# Fitting a nanobody to a Mor transcription activator domain

A helical surface that mixes charged and greasy side chains poses an awkward problem: a binder has to cover the nonpolar parts without leaving nearby charges cut off from water and unpaired. The surface here belonged to a bacterial Mor transcription activator domain-containing protein.

Target sequence: MSDVLVEFIREEIYQEGMRRGLDPKNALDTASVVEARIRQTFGGHEMYIHAMKKGARNQLIFADFSGNNHDQVCLKWGISRRTLQRIVADSYGAR

Starting nanobody: EVKLVESGGGLVQPGGSLRLSCAASGSISSFYVMGWYRQTPGKQRDLVADILRYGSTYYGDSVKGRFTISRDNTKNTVYLQMNSLKPEDTAVYYCYGYLSYDDDYWGQGTQVTVSS

The two are predicted to dock like this:
């Protein structure tokens, strides 16, 4: 895992903590502790961060679908109505 | 080993401007966060503004739109431009640098007084 990725994660933790109203020192320390744990656990290893897989994406899409919110779901996920109908059909058939 | 030295404080009238500087004895590019806190007597230090290594900034609600933090890595200096100053901005301003857990630094403080 590159140093750039780990530093990005640390800064994202700090910024989210500040958006949520955490004390600045606590937000900094939390982000630093998480950084240290990532380096301890994965340091020296090569790994690939997968893009969100279509199966996982489709499960989230199906979870958002209420039966009558087609347009909102299509807009949110950037998919056609035909694609949504296929996801819904596939999800009802999956067991 | 890293020392932070503030300058630019002083007395100013309401509506006026000041520019604080914080010079570091070492490279500021190694700090994950640098920023400014302020403290009035009897209160704890409050975060005013900070700037992350990659340029993201944070401002306290009471100073948003009036204060601007910036940095110059070639001069190892962080700046706080304070505009539209109000009496409630009166405080000791401290430069702060965060390297890592348990490895942070404070300047000695510079007084800013906003008074007619």
């Amino acid at each position: 895992m590159s140093d750039v990725l780990v530093e990005f994660i640390r800064e994202e933790i700090y910024q989210e903590g500040m958006r949520r109203g955490l004390d600045p020192k606590n937000a900094l320390d939390t982000a630093s502790v998480v950084e240290a744990r990532i380096r301890q656990t994965f340091g020296g290893h090569e790994m690939y961060i997968h893009a969100m897989k279509k199966g996982a994406r489709n499960q989230l899409i199906f979870a958002d679908f209420s039966g009558n919110n087609h347009d909102q779901v299509c807009l949110k996920w950037g998919i056609s109505r035909r694609t949504l109908q296929r996801i819904v059909a596939d999800s009802y058939g999956a067991r | 080993e890293v020392k932070l030295v503030e300058s630019g404080g002083g007395l100013v009238q309401p509506g006026g401007s000041l520019r604080l500087s914080c010079a570091a004895s070492g490279s500021i590019s190694s700090f994950y966060v640098m920023g400014w806190y302020r403290q009035t007597p009897g209160k704890q230090r409050d975060l005013v503004a900070d700037i992350l290594r990659y340029g993201s900034t944070y401002y306290g609600d009471s100073v948003k739109g009036r204060f601007t933090i910036s940095r110059d890595n070639t001069k190892n200096t962080v700046y706080l431009q304070m505009n539209s100053l109000k009496p409630e901005d009166t405080a000791v301003y401290y430069c702060y640098g965060y390297l890592s857990y348990d490895d942070d630094y404070w300047g000695q403080g510079t007084q800013v007084t906003v008074s007619s």

Nothing was measured, and every structure and binding outcome below came from prediction. Each mutant was built on the best design so far, called the baseline, and compared with it. Numbering runs sequentially along each chain, with no antibody scheme, and residues are the binder's unless marked as the target's.

## L52I + S56T

The predicted verdict on L52I + S56T was essentially unchanged binding. Both CDR2 edits added branching near the backbone while keeping similar chemistry. Neither the start nor this mutant could be placed reliably on the target, so there were no contacts to compare, and the start remained the baseline.

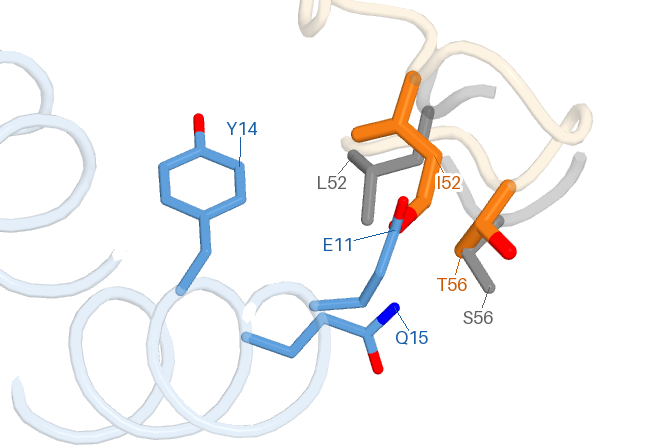
L52I + S56T beside target E11, Y14 and Q15, with old side chains in gray, new ones in orange and target residues in blue. Only one of the repeated predictions is pictured each time, with dashes for its possible hydrogen bonds; the text counts only contacts that most of the models share.

## Y32I + D50Y

For Y32I + D50Y, the model expected binding to fall. CDR1 lost an aromatic ring, and CDR2 gained one in place of an acid. With no dependable pose on either side, contacts could not explain the drop.

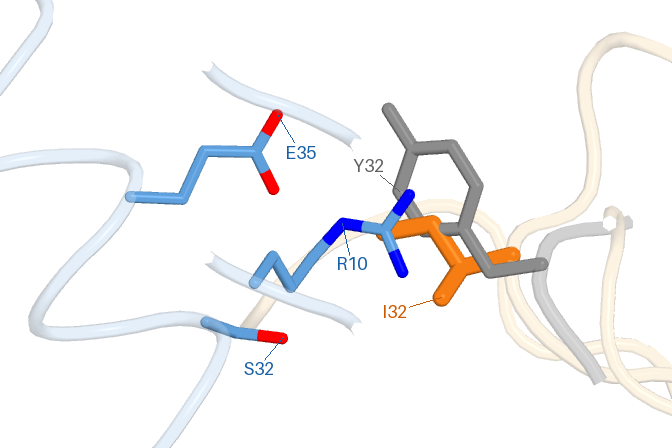
Y32I with target R10, S32 and E35.

## Y32K + Y101P

Once Y32K + Y101P was in the sequence, predicted affinity was higher, and a credible pose appeared. In CDR1, K32 formed a salt bridge with target E35 and a hydrogen bond to target S32, although it also lay against the like-charged target R10. In CDR3, P101 rested on target D29 and S32 and made a backbone hydrogen bond to target K25.

The lysine may have supplied a charge anchor while the proline stiffened its loop, but neither was tested alone. Both entered the baseline.

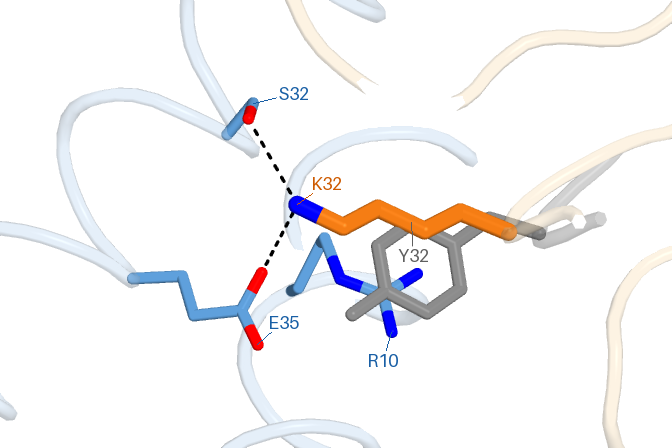
Y32K with target R10, S32 and E35.

## Y98F + S100F

With Y98F + S100F, the binder's modelled hold loosened sharply, and the pose became uncertain. Y98 in CDR3 had lain across target L28 and S32, hydrogen bonding to target D29 and the backbone of target L28. Phenylalanine kept the ring but lacked the hydroxyl. S100 had only grazed target S32, so a bulky ring there may also have crowded the helix.

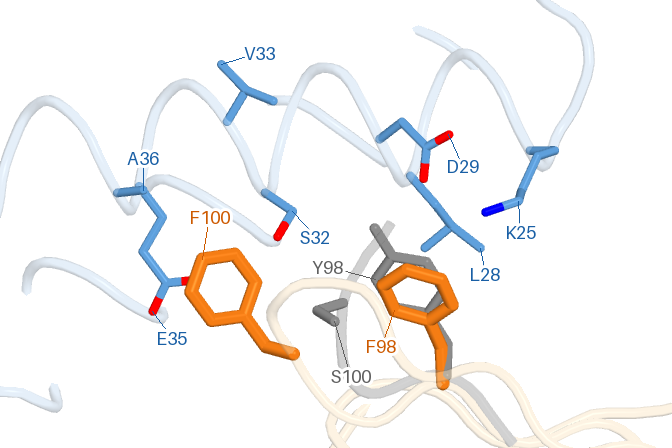
Y98F + S100F laid onto the baseline pose, with target residues including L28, D29 and S32.

## L52K + Y98A

The computed verdict on L52K + Y98A was greatly reduced binding, with no reliable placement. L52 had nestled against target E11, Y14 and Q15. Lysine brought a charge into that spot, while alanine removed both the ring and hydroxyl of Y98. Either could have done the damage.

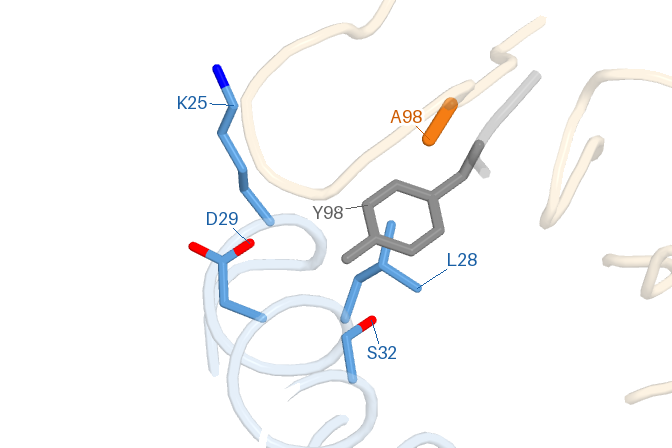
Y98A with target K25, L28, D29 and S32.

## L52F + S56L

For L52F + S56L, binding was expected to fall. F52 kept target E11 and Y14 but traded target Q15 for R10. L56 leaned on target E11, where serine had only brushed target Q15. Elsewhere, Y58 reached target Y14, but V33 lost target L28 and K32 lost its bond to target S32. The added bulk in CDR2 may have disturbed the fit of CDR1.

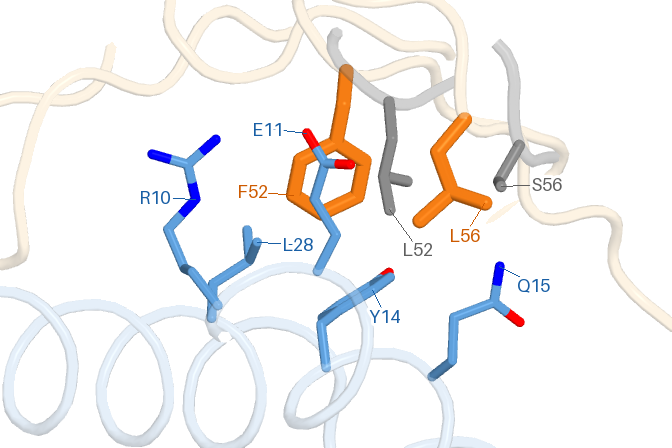
L52F + S56L with target R10, E11, Y14, Q15 and L28.

## R53N + D104Y

Once R53N + D104Y was in place, predicted affinity was far lower, and no clear pose remained. R53 in CDR2 had formed a salt bridge with target E7, and D104 in CDR3 another with target K25. Losing both charge pairs at once was a plausible cause.

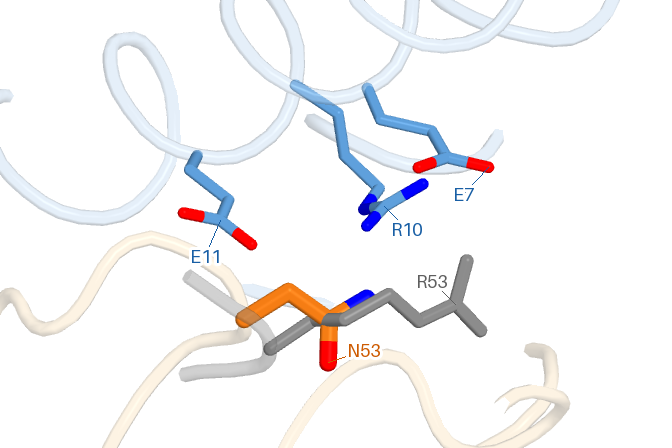
R53N with target E7, R10 and E11.

## R53Y + S56Q

With R53Y + S56Q, the predicted grip weakened drastically, leaving no trustworthy pose. Tyrosine could not replace the salt bridge to target E7, and glutamine lengthened a side chain that had scarcely met target Q15. Since D104 was intact this time, suspicion of the lost charge at 53 grew.

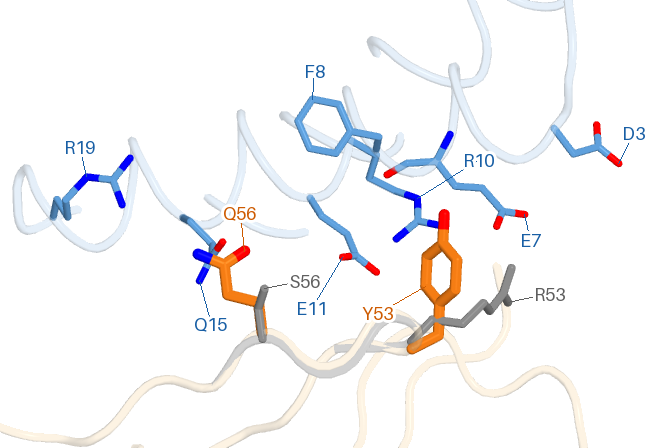
R53Y + S56Q laid onto the baseline pose, with target residues including E7, E11 and Q15.

## Y54K + P101T

The model's verdict on Y54K + P101T was much weaker binding, without a settled pose. Y54 in CDR2 had covered target E7 and E11 and hydrogen bonded to both, reaching the latter through the backbone. Lysine might seem suited to those acids, but any attraction apparently failed to offset losing the aromatic ring, the proline's rigidity, or both.

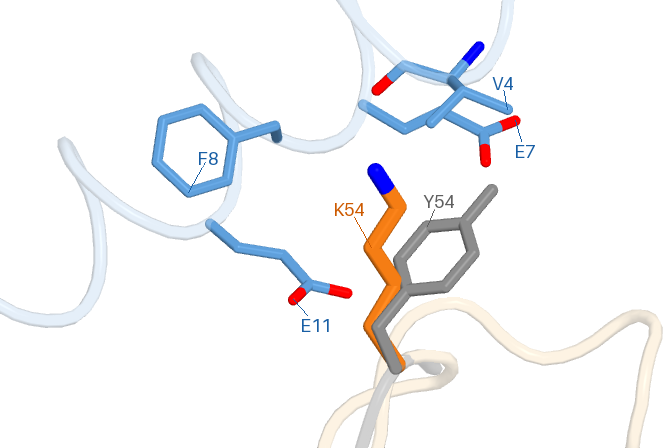
Y54K laid onto the baseline pose, with target V4, E7, F8 and E11.

## S56P + Y58S

For S56P + Y58S, the model expected binding to fall steeply and found no convincing placement. Y58 in CDR2 had rested on target M18, a nonpolar contact that serine was probably too small to keep. Proline also removed a backbone NH and may have distorted the loop.

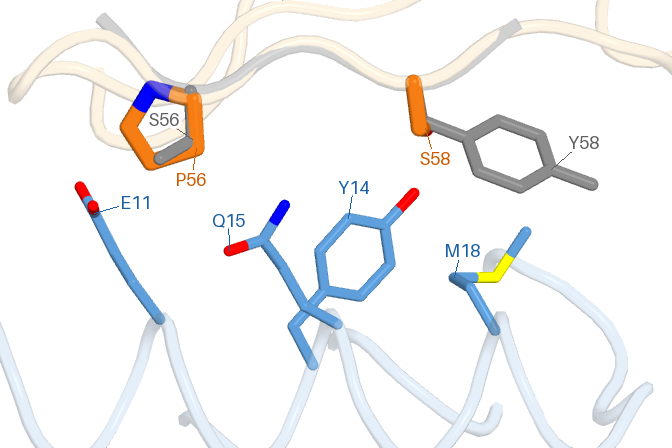
S56P + Y58S laid onto the baseline pose, with target E11, Y14, Q15 and M18.

## Y58F + P101Y

Once Y58F + P101Y was introduced, computed affinity was far lower, and the pose was again unresolved. Phenylalanine still offered target M18 a ring, whereas restoring tyrosine at 101 replaced the compact proline beside target D29 and S32. That reversal looked the likelier culprit, though it was not isolated.

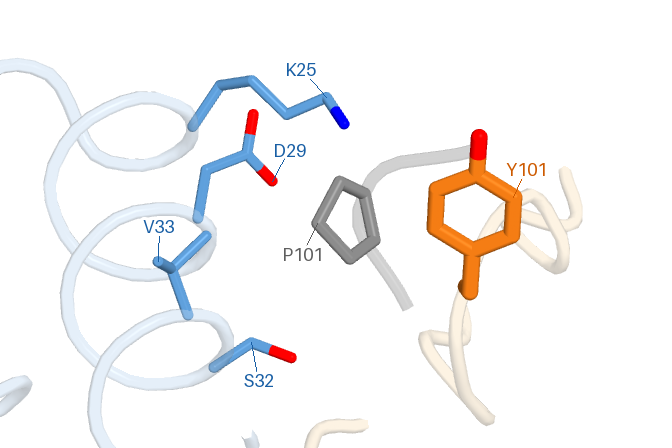
P101Y laid onto the baseline pose, with target K25, D29, S32 and V33.

## V33I + Y96F

With V33I + Y96F, the modelled hold loosened and the binder shifted. In CDR1, I33 reached target P24 and K25 as well as valine's partner, target L28. In CDR3, F96 settled on target K25, which tyrosine had only skimmed. CDR2 gained contacts too, but K32 lost its contact with target R10 and its bond to target S32. Extra packing did not amount to a better fit.

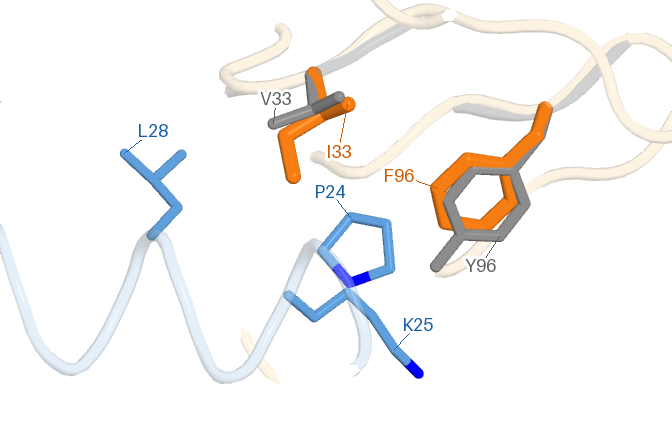
V33I + Y96F with target P24, K25 and L28, the old binder laid onto the new pose.

## V33A + Y58W

The predicted verdict on V33A + Y58W was improved binding, and both edits joined the baseline. A33 still touched target L28 and W58 still touched target M18, so the contacts alone did not explain the gain. Perhaps alanine allowed a closer approach, or the broader indole covered the methionine better.

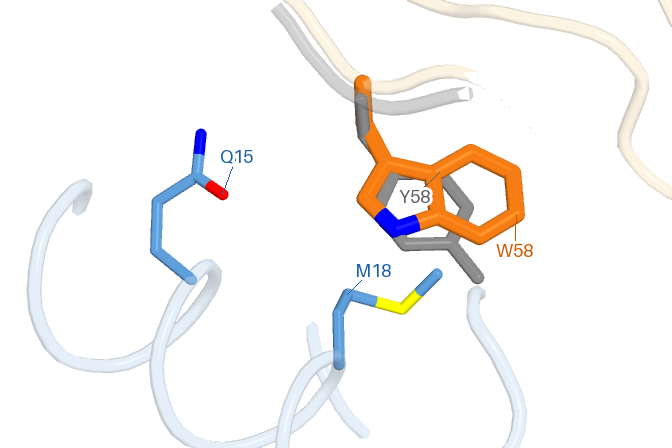
Y58W with target Q15 and M18.

## Y54L + D102S

For Y54L + D102S, the model expected binding to rise. L54 gave up tyrosine's hydrogen bond to target E7, kept the other contacts with target E7 and E11, and reached target F8, a natural partner for leucine. Nearby, S56 gained hydrogen bonds to target E11 and Q15, and T57 a backbone bond to target Q15.

Position 102 in CDR3 made no lasting contact before or after, which pointed toward L54 without proving it. Both edits were carried forward.

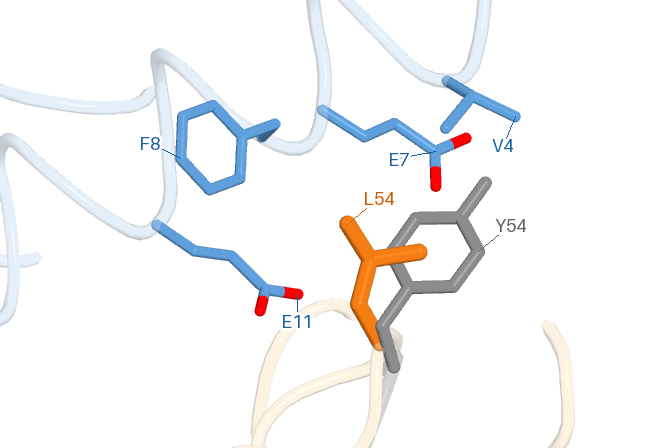
Y54L with target V4, E7, F8 and E11.

## L52P + Y98D

Once L52P + Y98D was in the sequence, predicted affinity was much lower, with no dependable pose. Y98 had been lying against target K25, L28 and S32. Aspartate removed that ring and probably put a negative charge near target D29. Proline may also have bent CDR2 where leucine had met target E11 and Y14.

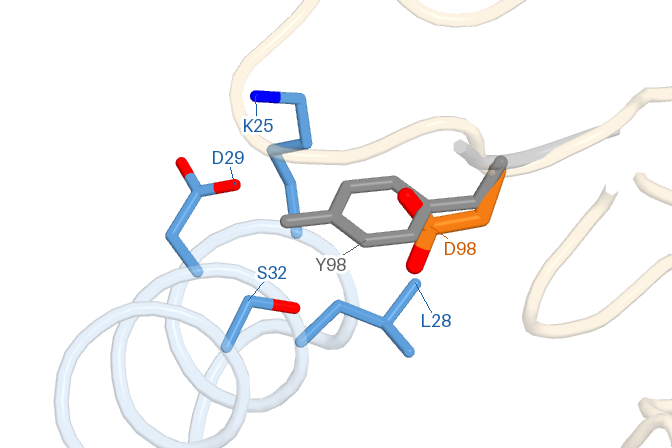
Y98D laid onto the baseline pose, with target K25, L28, D29 and S32.

## L52K + R53K

With L52K + R53K, the computed hold slackened. K52 still lay against target E11 and Y14, and K53 preserved both the salt bridge to target E7 and the backbone bond to target E11. The visible loss was the bond from T57 to target Q15. Partly burying a charge at 52 may have added to the cost.

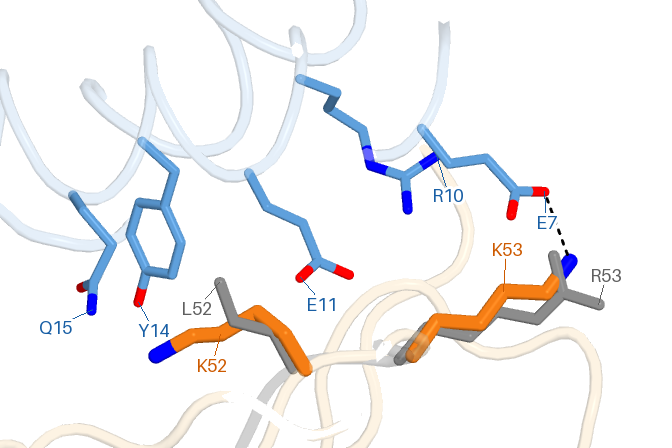
L52K + R53K with target E7, R10, E11, Y14 and Q15.

## L54Y + W58Y

The verdict on L54Y + W58Y was reduced predicted binding. Y54 regained its hydrogen bond to target E7 but lost target F8, while Y58 stayed on target M18. The bonds from S56 and T57 vanished. Because A33 and S102 remained, this double reversal showed that L54, W58 or both contributed to the baseline's advantage.

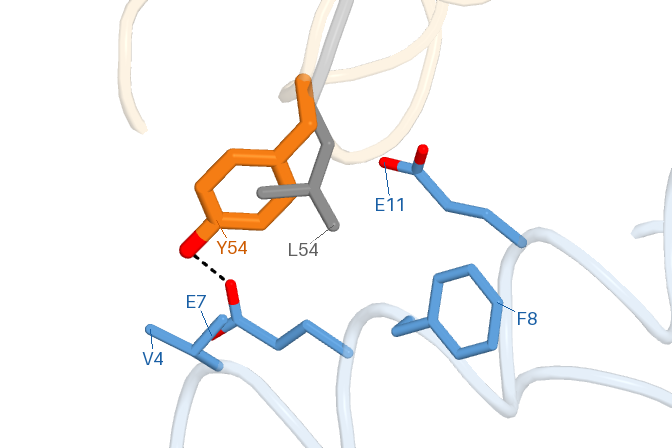
L54Y with target V4, E7, F8 and E11.

## L52F + Y98P

For L52F + Y98P, binding was expected to fall heavily, and the binder could not be placed with any certainty. Proline lacked the ring and hydroxyl that Y98 had presented to target L28, D29 and S32. F52 had allowed a pose in an earlier mutant, making the edit at 98 the stronger suspect.

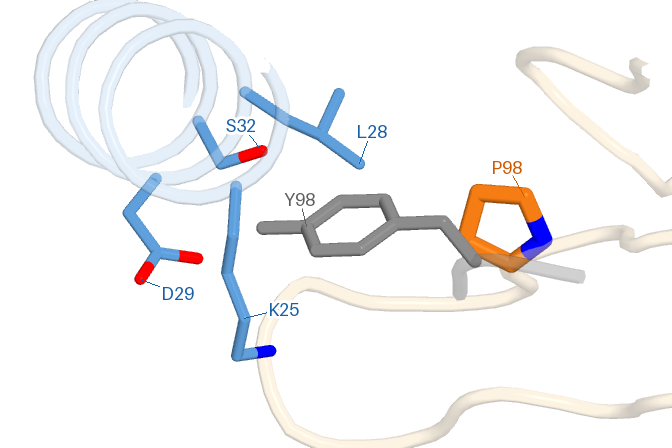
Y98P with target K25, L28, D29 and S32.

## K32L + Y98T

Once K32L + Y98T was present, modelled affinity was lower, although a pose survived. L32 lost the salt bridge to target E35 and only brushed target R10, L28 and S32. T98 touched target L28 but made none of tyrosine's hydrogen bonds. A33 lost target L28 and T57 lost target Q15, and a salt bridge gained between D104 and target K25 evidently did not compensate.

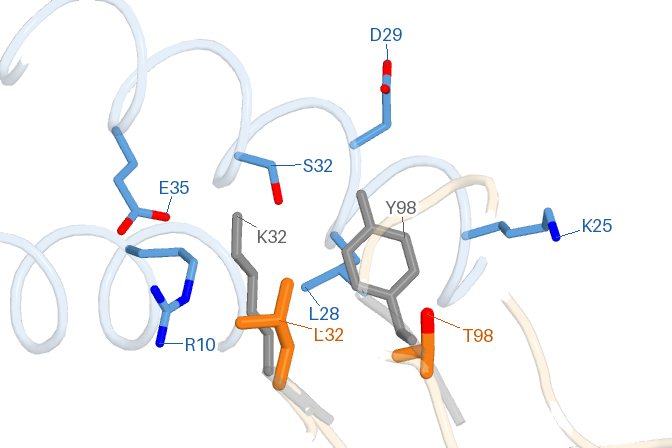
K32L + Y98T with target R10, K25, L28, D29, S32 and E35.

## What this target wants from a binder

The best design combined Y32K + V33A + Y54L + Y58W + Y101P + D102S. It was predicted to bind far better than the start, with moderate confidence in its interface.

Final sequence: EVKLVESGGGLVQPGGSLRLSCAASGSISSFKAMGWYRQTPGKQRDLVADILRLGSTWYGDSVKGRFTISRDNTKNTVYLQMNSLKPEDTAVYYCYGYLSPSDDYWGQGTQVTVSS

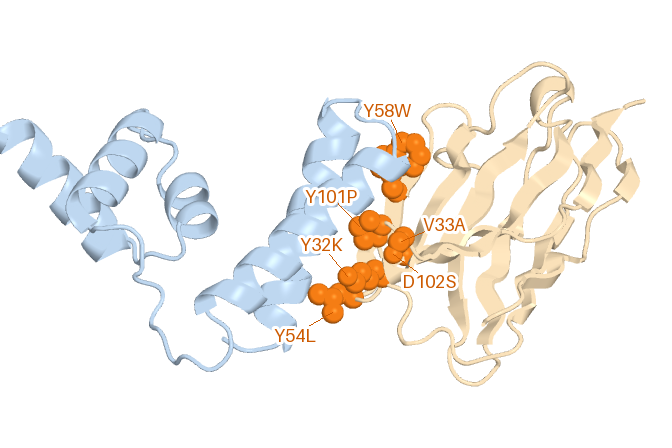
The whole final complex, with the target pale blue, the binder pale orange and side chains that differ from the start as orange spheres.

Along the target's E7 to M18 stretch, the predictions favored a CDR2 that mixed nonpolar packing with polar bonds. L52 met target E11 and Y14, L54 reached target F8, and W58 covered target M18. Around them, R53 paired with target E7, D50 bonded to target Y14, and the small S56 and the T57 backbone bonded to target Q15.

Along the target's P24 to E35 stretch, they favored tyrosine at 98 for both packing and hydrogen bonds, proline at 101, a small residue at 33 against target L28, and lysine at 32 facing target E35. Framework L47 added contact with target P24.

Edits always came in pairs, so individual roles remained inferences. Still, every mutant that replaced Y98 or P101, or removed the charge at 53, fared worse. The predictions also leaned against lysine, proline or an aromatic ring at 52, bulk or proline at 56, and a small side chain at 58.